Mutating a helical minibinder against a tunicamycin resistance protein

This site on the tunicamycin resistance protein from Alphaproteobacteria asks a binder to cover a largely hydrophobic, mostly helical surface while also accommodating the charged side chains that border it. The binder here is an 88-residue helical miniprotein. All structures below are computational predictions, and each outcome comes from evaluating the modelled interface, not from an experiment.

Target sequence: MIIWLNGPFGAGKTTLAQRLCKRRPDLLLFDPEEIGFIVKSMVPPAPSGDYQDLPLWRGMTAAALIELRKHYRQDIVVPMTLVRPDYLNEILGDLTGRGEPILHIFLTVDEQVLRERIEHQTMSPDPTRNERIRDWRLAQVDRCVAARDIMPEGTRFLDSGRDTPEALANTVLSWLGGMVSGSSQ

Starting binder sequence: MSKVERLKEIFDMAKNKGALLALVFLYIFVKNTGNDGLYDFVREKLIKFREENKDKELSAEERASKFLEILQSEDNMKIMEKYLKASE

Co-folded model of the target and the binder:
């Protein structure tokens, strides 16, 4: 199974992924942002500056997940903001076409709470780079918040502005138990 | 299989599945070890590689292959193996 944790930057995707892997050490963490860093080192940047616009990044993300699931039985947690429906369908479509179960979760949070979380984030020890990342993420807030209205059918929503990371993890683990191991008891 | 043996299998993957996919698997493996020293070492090497090779006319697969060769140098392999053994 692929557990895709989607939602705006600052929605708490990474925190939730870490909690899930701590509760279930058998889960494999797959971070497509690391693939973005690799791709940036290997090809010219997209005109937009967003590596999601690069076919290579979308292709490598799908290919890596397919190979992992083909050779390993581990369920995979994927914390990634991916709000373009066409890109999401491109990556997940290859997986679902192979019969891979996907739990797609979208974390919702109030816009003002997101902006405050992003303003207080540190993503790099370099202050100049950290400010640049923060500014880029703030510019994405409206688009990422609005994306909840265009997510695929079957997407499950969690309010990360209300619930604690532990409560969110409990809900996700309950859903996983009902989807896969719930049939076996 | 030891973590060192698994690292070597990832480098061998470049022959059959391509260097770029092998590099992605390397990052997945390194990240999932939880070894921050190993992660920082690999990431620092990639940052340096990107800067030193930004002006070269290489494909993405050629860049990935060249970077994996750098990591497989005797000195770099000794460093990575030391990190992996310390975490076992």

Each design makes one binder mutation in the best design so far and is compared with it.

1. L23→F. In helix 2, L23 rests against target I38. The predicted effect is strongly negative. The ring keeps I38 and reaches target M42, but binder L46, I47 and R50 each lose a contact, suggesting that the extra bulk disturbs how helix 3 sits.

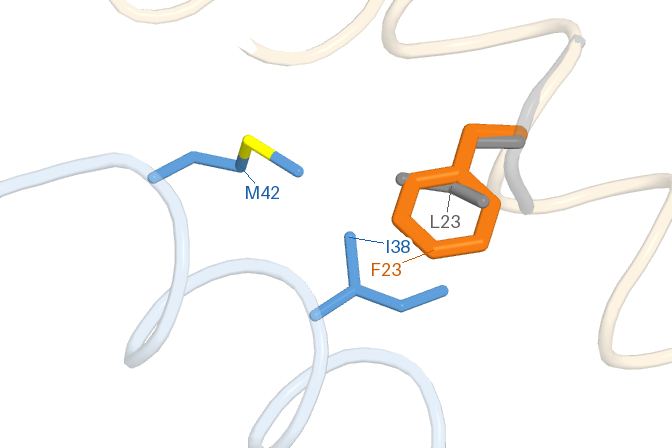
L23→F beside target I38 and M42, with the old side chain gray, the new one orange and target residues blue. Dashes in these pictures mark polar contacts in a single prediction; the description keeps to bonds found in a majority of the models.

2. R50→M. This helix 3 arginine lies against target K40 and S41. The modelled interface deteriorates. Methionine retains only S41, and binder L46 loses target I38. A long nonpolar side chain may be a poor match for this polar edge.

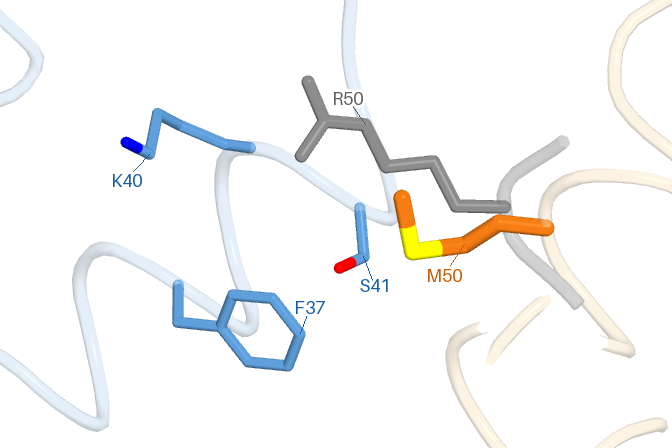
R50→M with target F37, K40 and S41.

3. L46→V. From helix 3, L46 contacts target F37, I38 and S41. The mutation is predicted to be very harmful. Valine reaches only F37, probably because it is too short to span the patch that leucine covers.

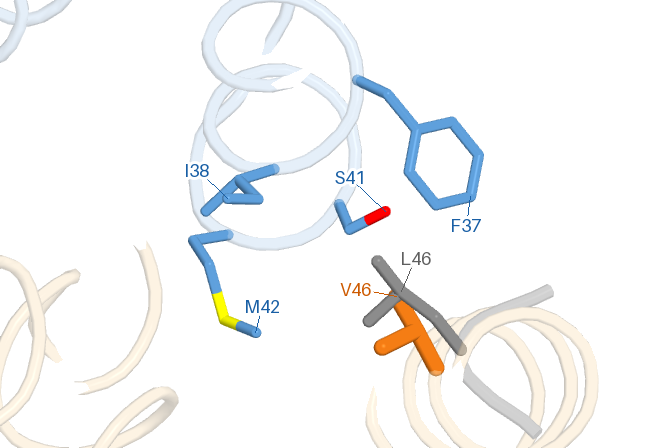
L46→V with target F37, I38, S41 and M42.

4. A64→M. Binder A64, in helix 4, only grazes target M42. The modelled interface deteriorates sharply. The new methionine does engage M42, but binder A60 loses it, and binder F25 and R50 also give up contacts. The added volume seems to unsettle existing packing.

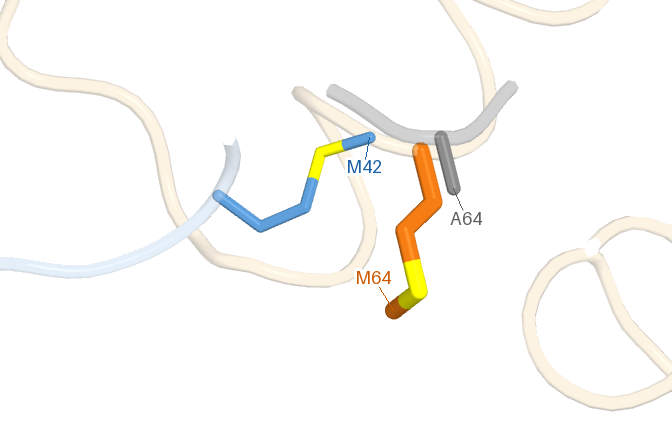
A64→M beside target M42.

5. A64→V. The same alanine at the edge of target M42 becomes a compact, branched residue. The predicted effect is negative. Valine and binder F49 and F67 now meet M42, while contacts with target K40, L56 and A64 disappear. As with methionine, a local gain may shift the binder at a cost elsewhere.

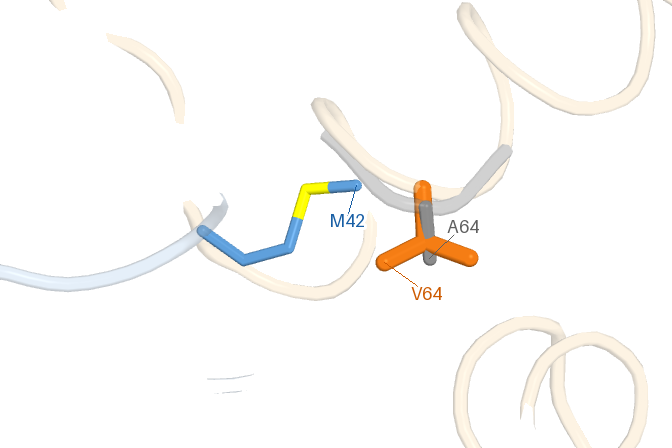
A64→V beside target M42.

6. A60→I. Also in helix 4, A60 touches target M42. This is predicted to be harmful. Isoleucine trades M42 for target V43 and L56. The contacts alone do not explain why that exchange is unfavorable.

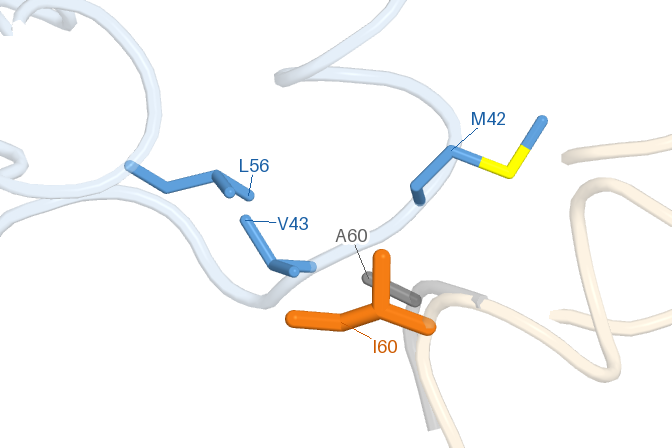
A60→I with target M42, V43 and L56.

7. V24→A. In helix 2, V24 sits against target I35. The modelled interface improves, and this becomes the best design so far. Alanine only brushes target I35, I38, M60 and A64, and binder L20, L21 and F25 each lose a contact, so added packing is not the explanation. Relief of crowding or alanine's greater helix propensity may be responsible.

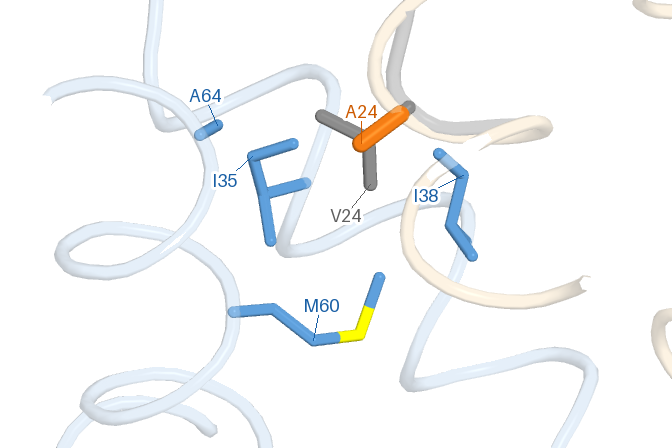
V24→A among target I35, I38, M60 and A64.

8. R63→K. In helix 4, R63 leans on target M42. The predicted effect is positive, and the mutation is carried forward with V24→A. Lysine keeps the M42 contact, and binder F49 gains one. Its slimmer tip may leave more room around the methionine while preserving the charge.

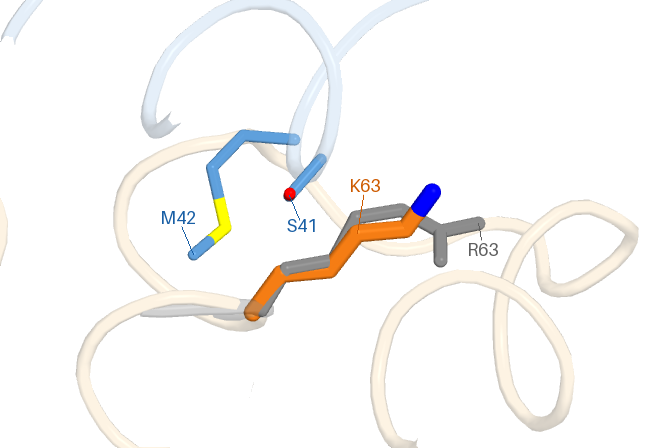
R63→K with target S41 and M42.

9. R50→Y. In the best design so far, R50 contacts only target S41. The mutation is predicted to be harmful. Tyrosine keeps that contact, so the cause is unclear, though like methionine it brings uncharged bulk to a polar edge.

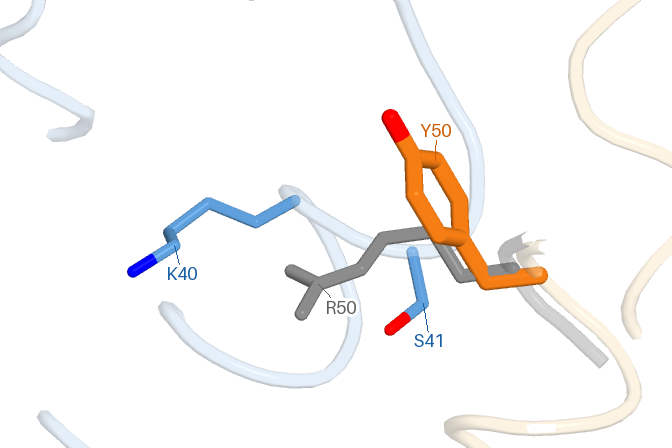
R50→Y with target K40 and S41.

10. K17→A. From helix 1, K17 lies along target E67 and forms a salt bridge with it. The modelled interface deteriorates. Alanine makes no consistent target contact, and the missing charge pair is the likely cost.

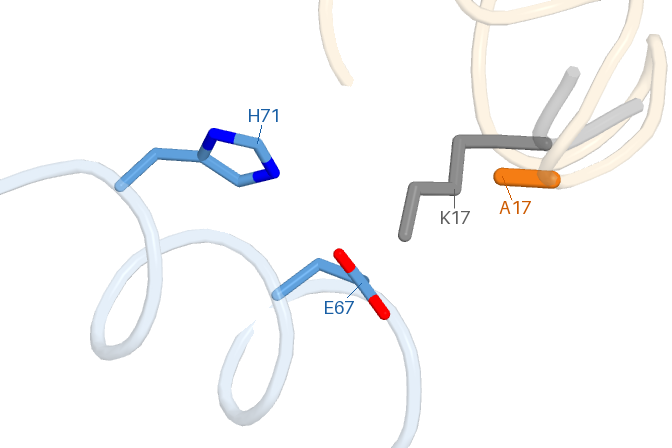
K17→A with target E67 and H71.

11. F49→W. This helix 3 phenylalanine touches target M42. The predicted effect is negative. Tryptophan still meets M42 but finds no new partner, and binder K17 loses its packing against target E67. The larger ring may nudge the binder out of position.

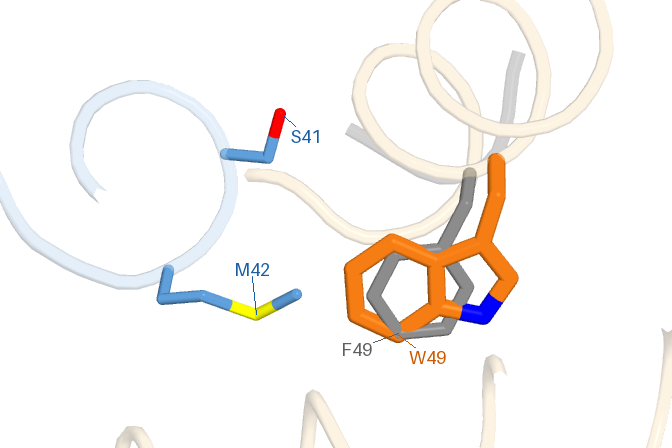
F49→W with target S41 and M42.

12. R50→A. The arginine beside target S41 is cut back to a methyl group. This is predicted to be harmless but brings no clear gain, so R50 stays. Alanine still touches S41, while binder A64 loses its contact with target M42. Arginine thus appears dispensable, which suggests that methionine and tyrosine suffer from what they add.

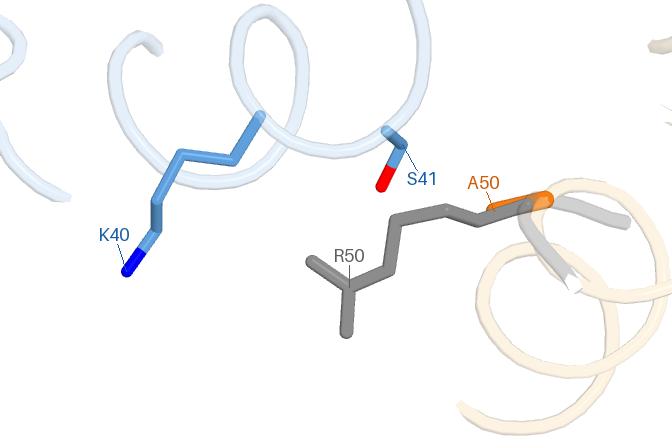
R50→A with target K40 and S41.

13. L20→V. In helix 2, L20 contacts target M60. The modelled interface deteriorates severely. Valine keeps M60, and binder N32 loses its packing against target L29, which hardly explains so large an effect. A shorter, β-branched residue may suit this helix and its seating poorly.

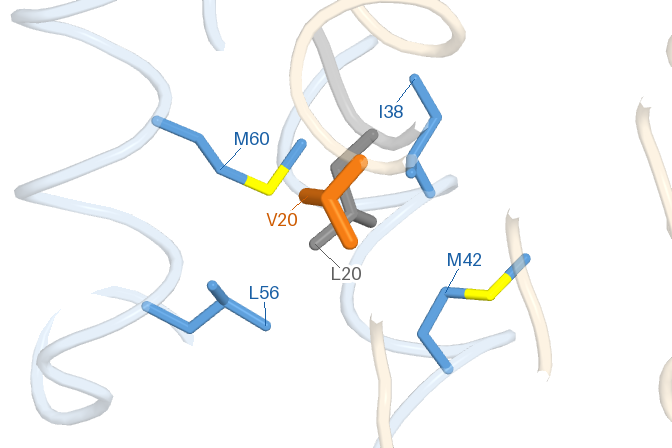
L20→V with target I38, M42, L56 and M60.

14. Y27→F. This helix 2 tyrosine lies against target E34 and I38. Removing its hydroxyl is predicted to be helpful, and the mutation joins V24→A + R63→K. The ring now contacts target F37 and I38. A wholly nonpolar ring probably fits that hydrophobic pair better, with no hydroxyl to strip of water.

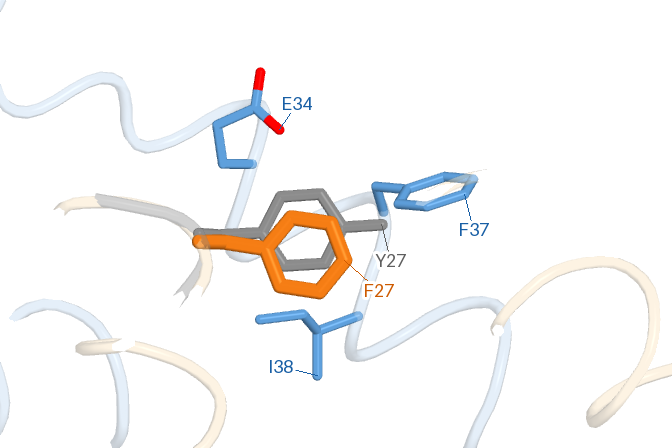
Y27→F with target E34, F37 and I38.

15. A24→G. Binder A24 lightly touches target I35, I38, M60 and A64. The predicted effect is negative. Glycine keeps only faint contact with I35 and I38. The methyl group likely fills a small space, and glycine's flexibility may also loosen helix 2.

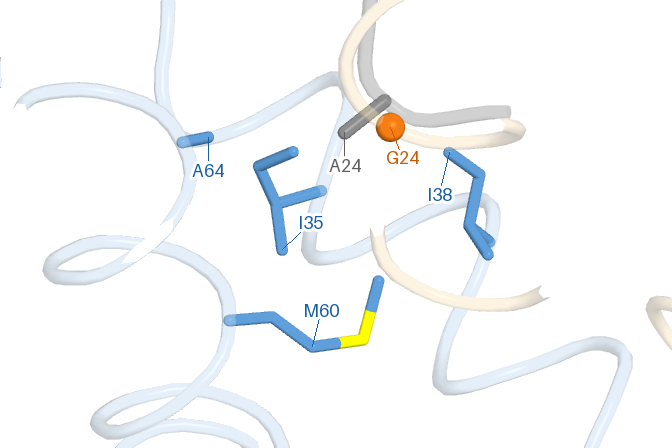
A24→G among target I35, I38, M60 and A64.

16. A24→F. The same alanine, skimming that hydrophobic patch, becomes an aromatic residue. This is predicted to be very harmful. The ring contacts target I35, I38, V39 and M60, and binder L20 and L21 regain contacts. Those gains do not account for the result, but alongside the valine comparison it suggests a space too tight for larger side chains.

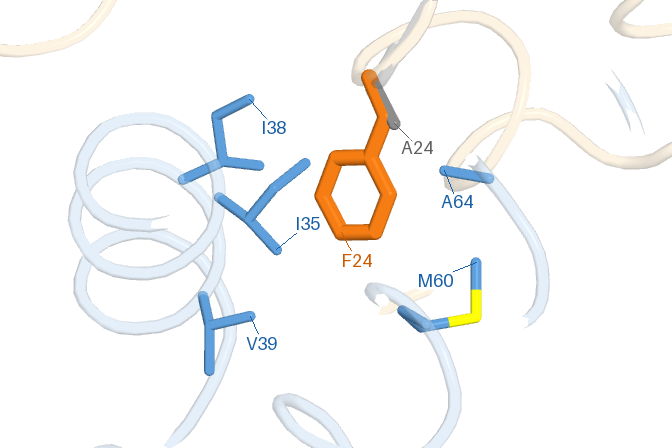
A24→F among target I35, I38, V39, M60 and A64.

17. F25→M. In helix 2, F25 covers target E67 and L68. The modelled interface fares about the same, and F25 is retained. Methionine keeps both partners and adds target A64, which binder L21 loses. Binder K17 also gains a hydrogen bond to target H71. Either hydrophobic side chain seems able to cover this spot.

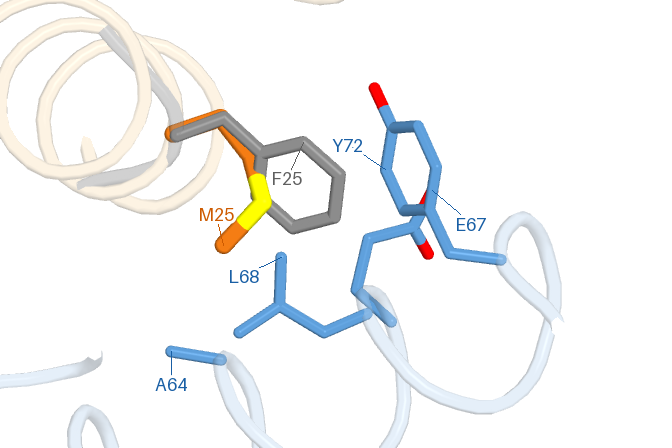
F25→M with target A64, E67, L68 and Y72.

The best design overall is V24→A + Y27→F + R63→K, with a confidently predicted interface that is far better than the starting model's.

Final binder sequence: MSKVERLKEIFDMAKNKGALLALAFLFIFVKNTGNDGLYDFVREKLIKFREENKDKELSAEEKASKFLEILQSEDNMKIMEKYLKASE

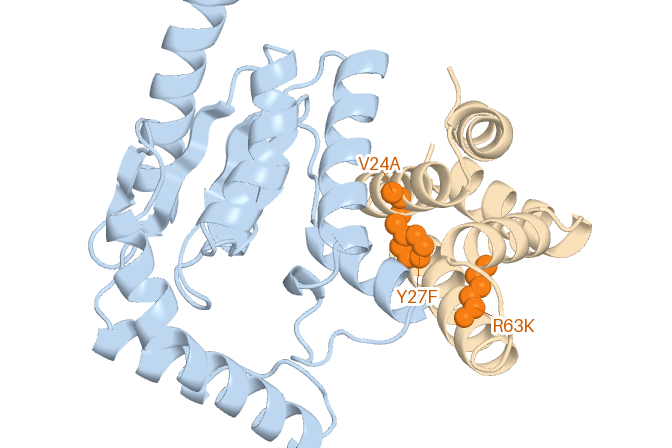
The final complex, with the target pale blue, the binder pale orange and side chains that differ from the start as orange spheres.

Against this target, the predictions favor a hydrophobic face on binder helices 2 and 3. Leucine is preferred to valine at position 20, against target M60, and at position 46, against target F37, I38 and S41. Around target I38, leucine does better than phenylalanine at position 23, and phenylalanine better than tyrosine at 27. Position 24 has a narrow size preference, with alanine ahead of glycine, valine and phenylalanine.

Around that core, the predictions favor binder K17 paired with target E67, and binder F49 and K63 beside target M42, with positions 60 and 64 left as alanine. Position 25 accepts phenylalanine or methionine, and position 50 accepts arginine or alanine but disfavors methionine and tyrosine. Above all, the models argue against shortening the core leucines and against adding bulk at position 24 or around target M42, even when it creates new contacts.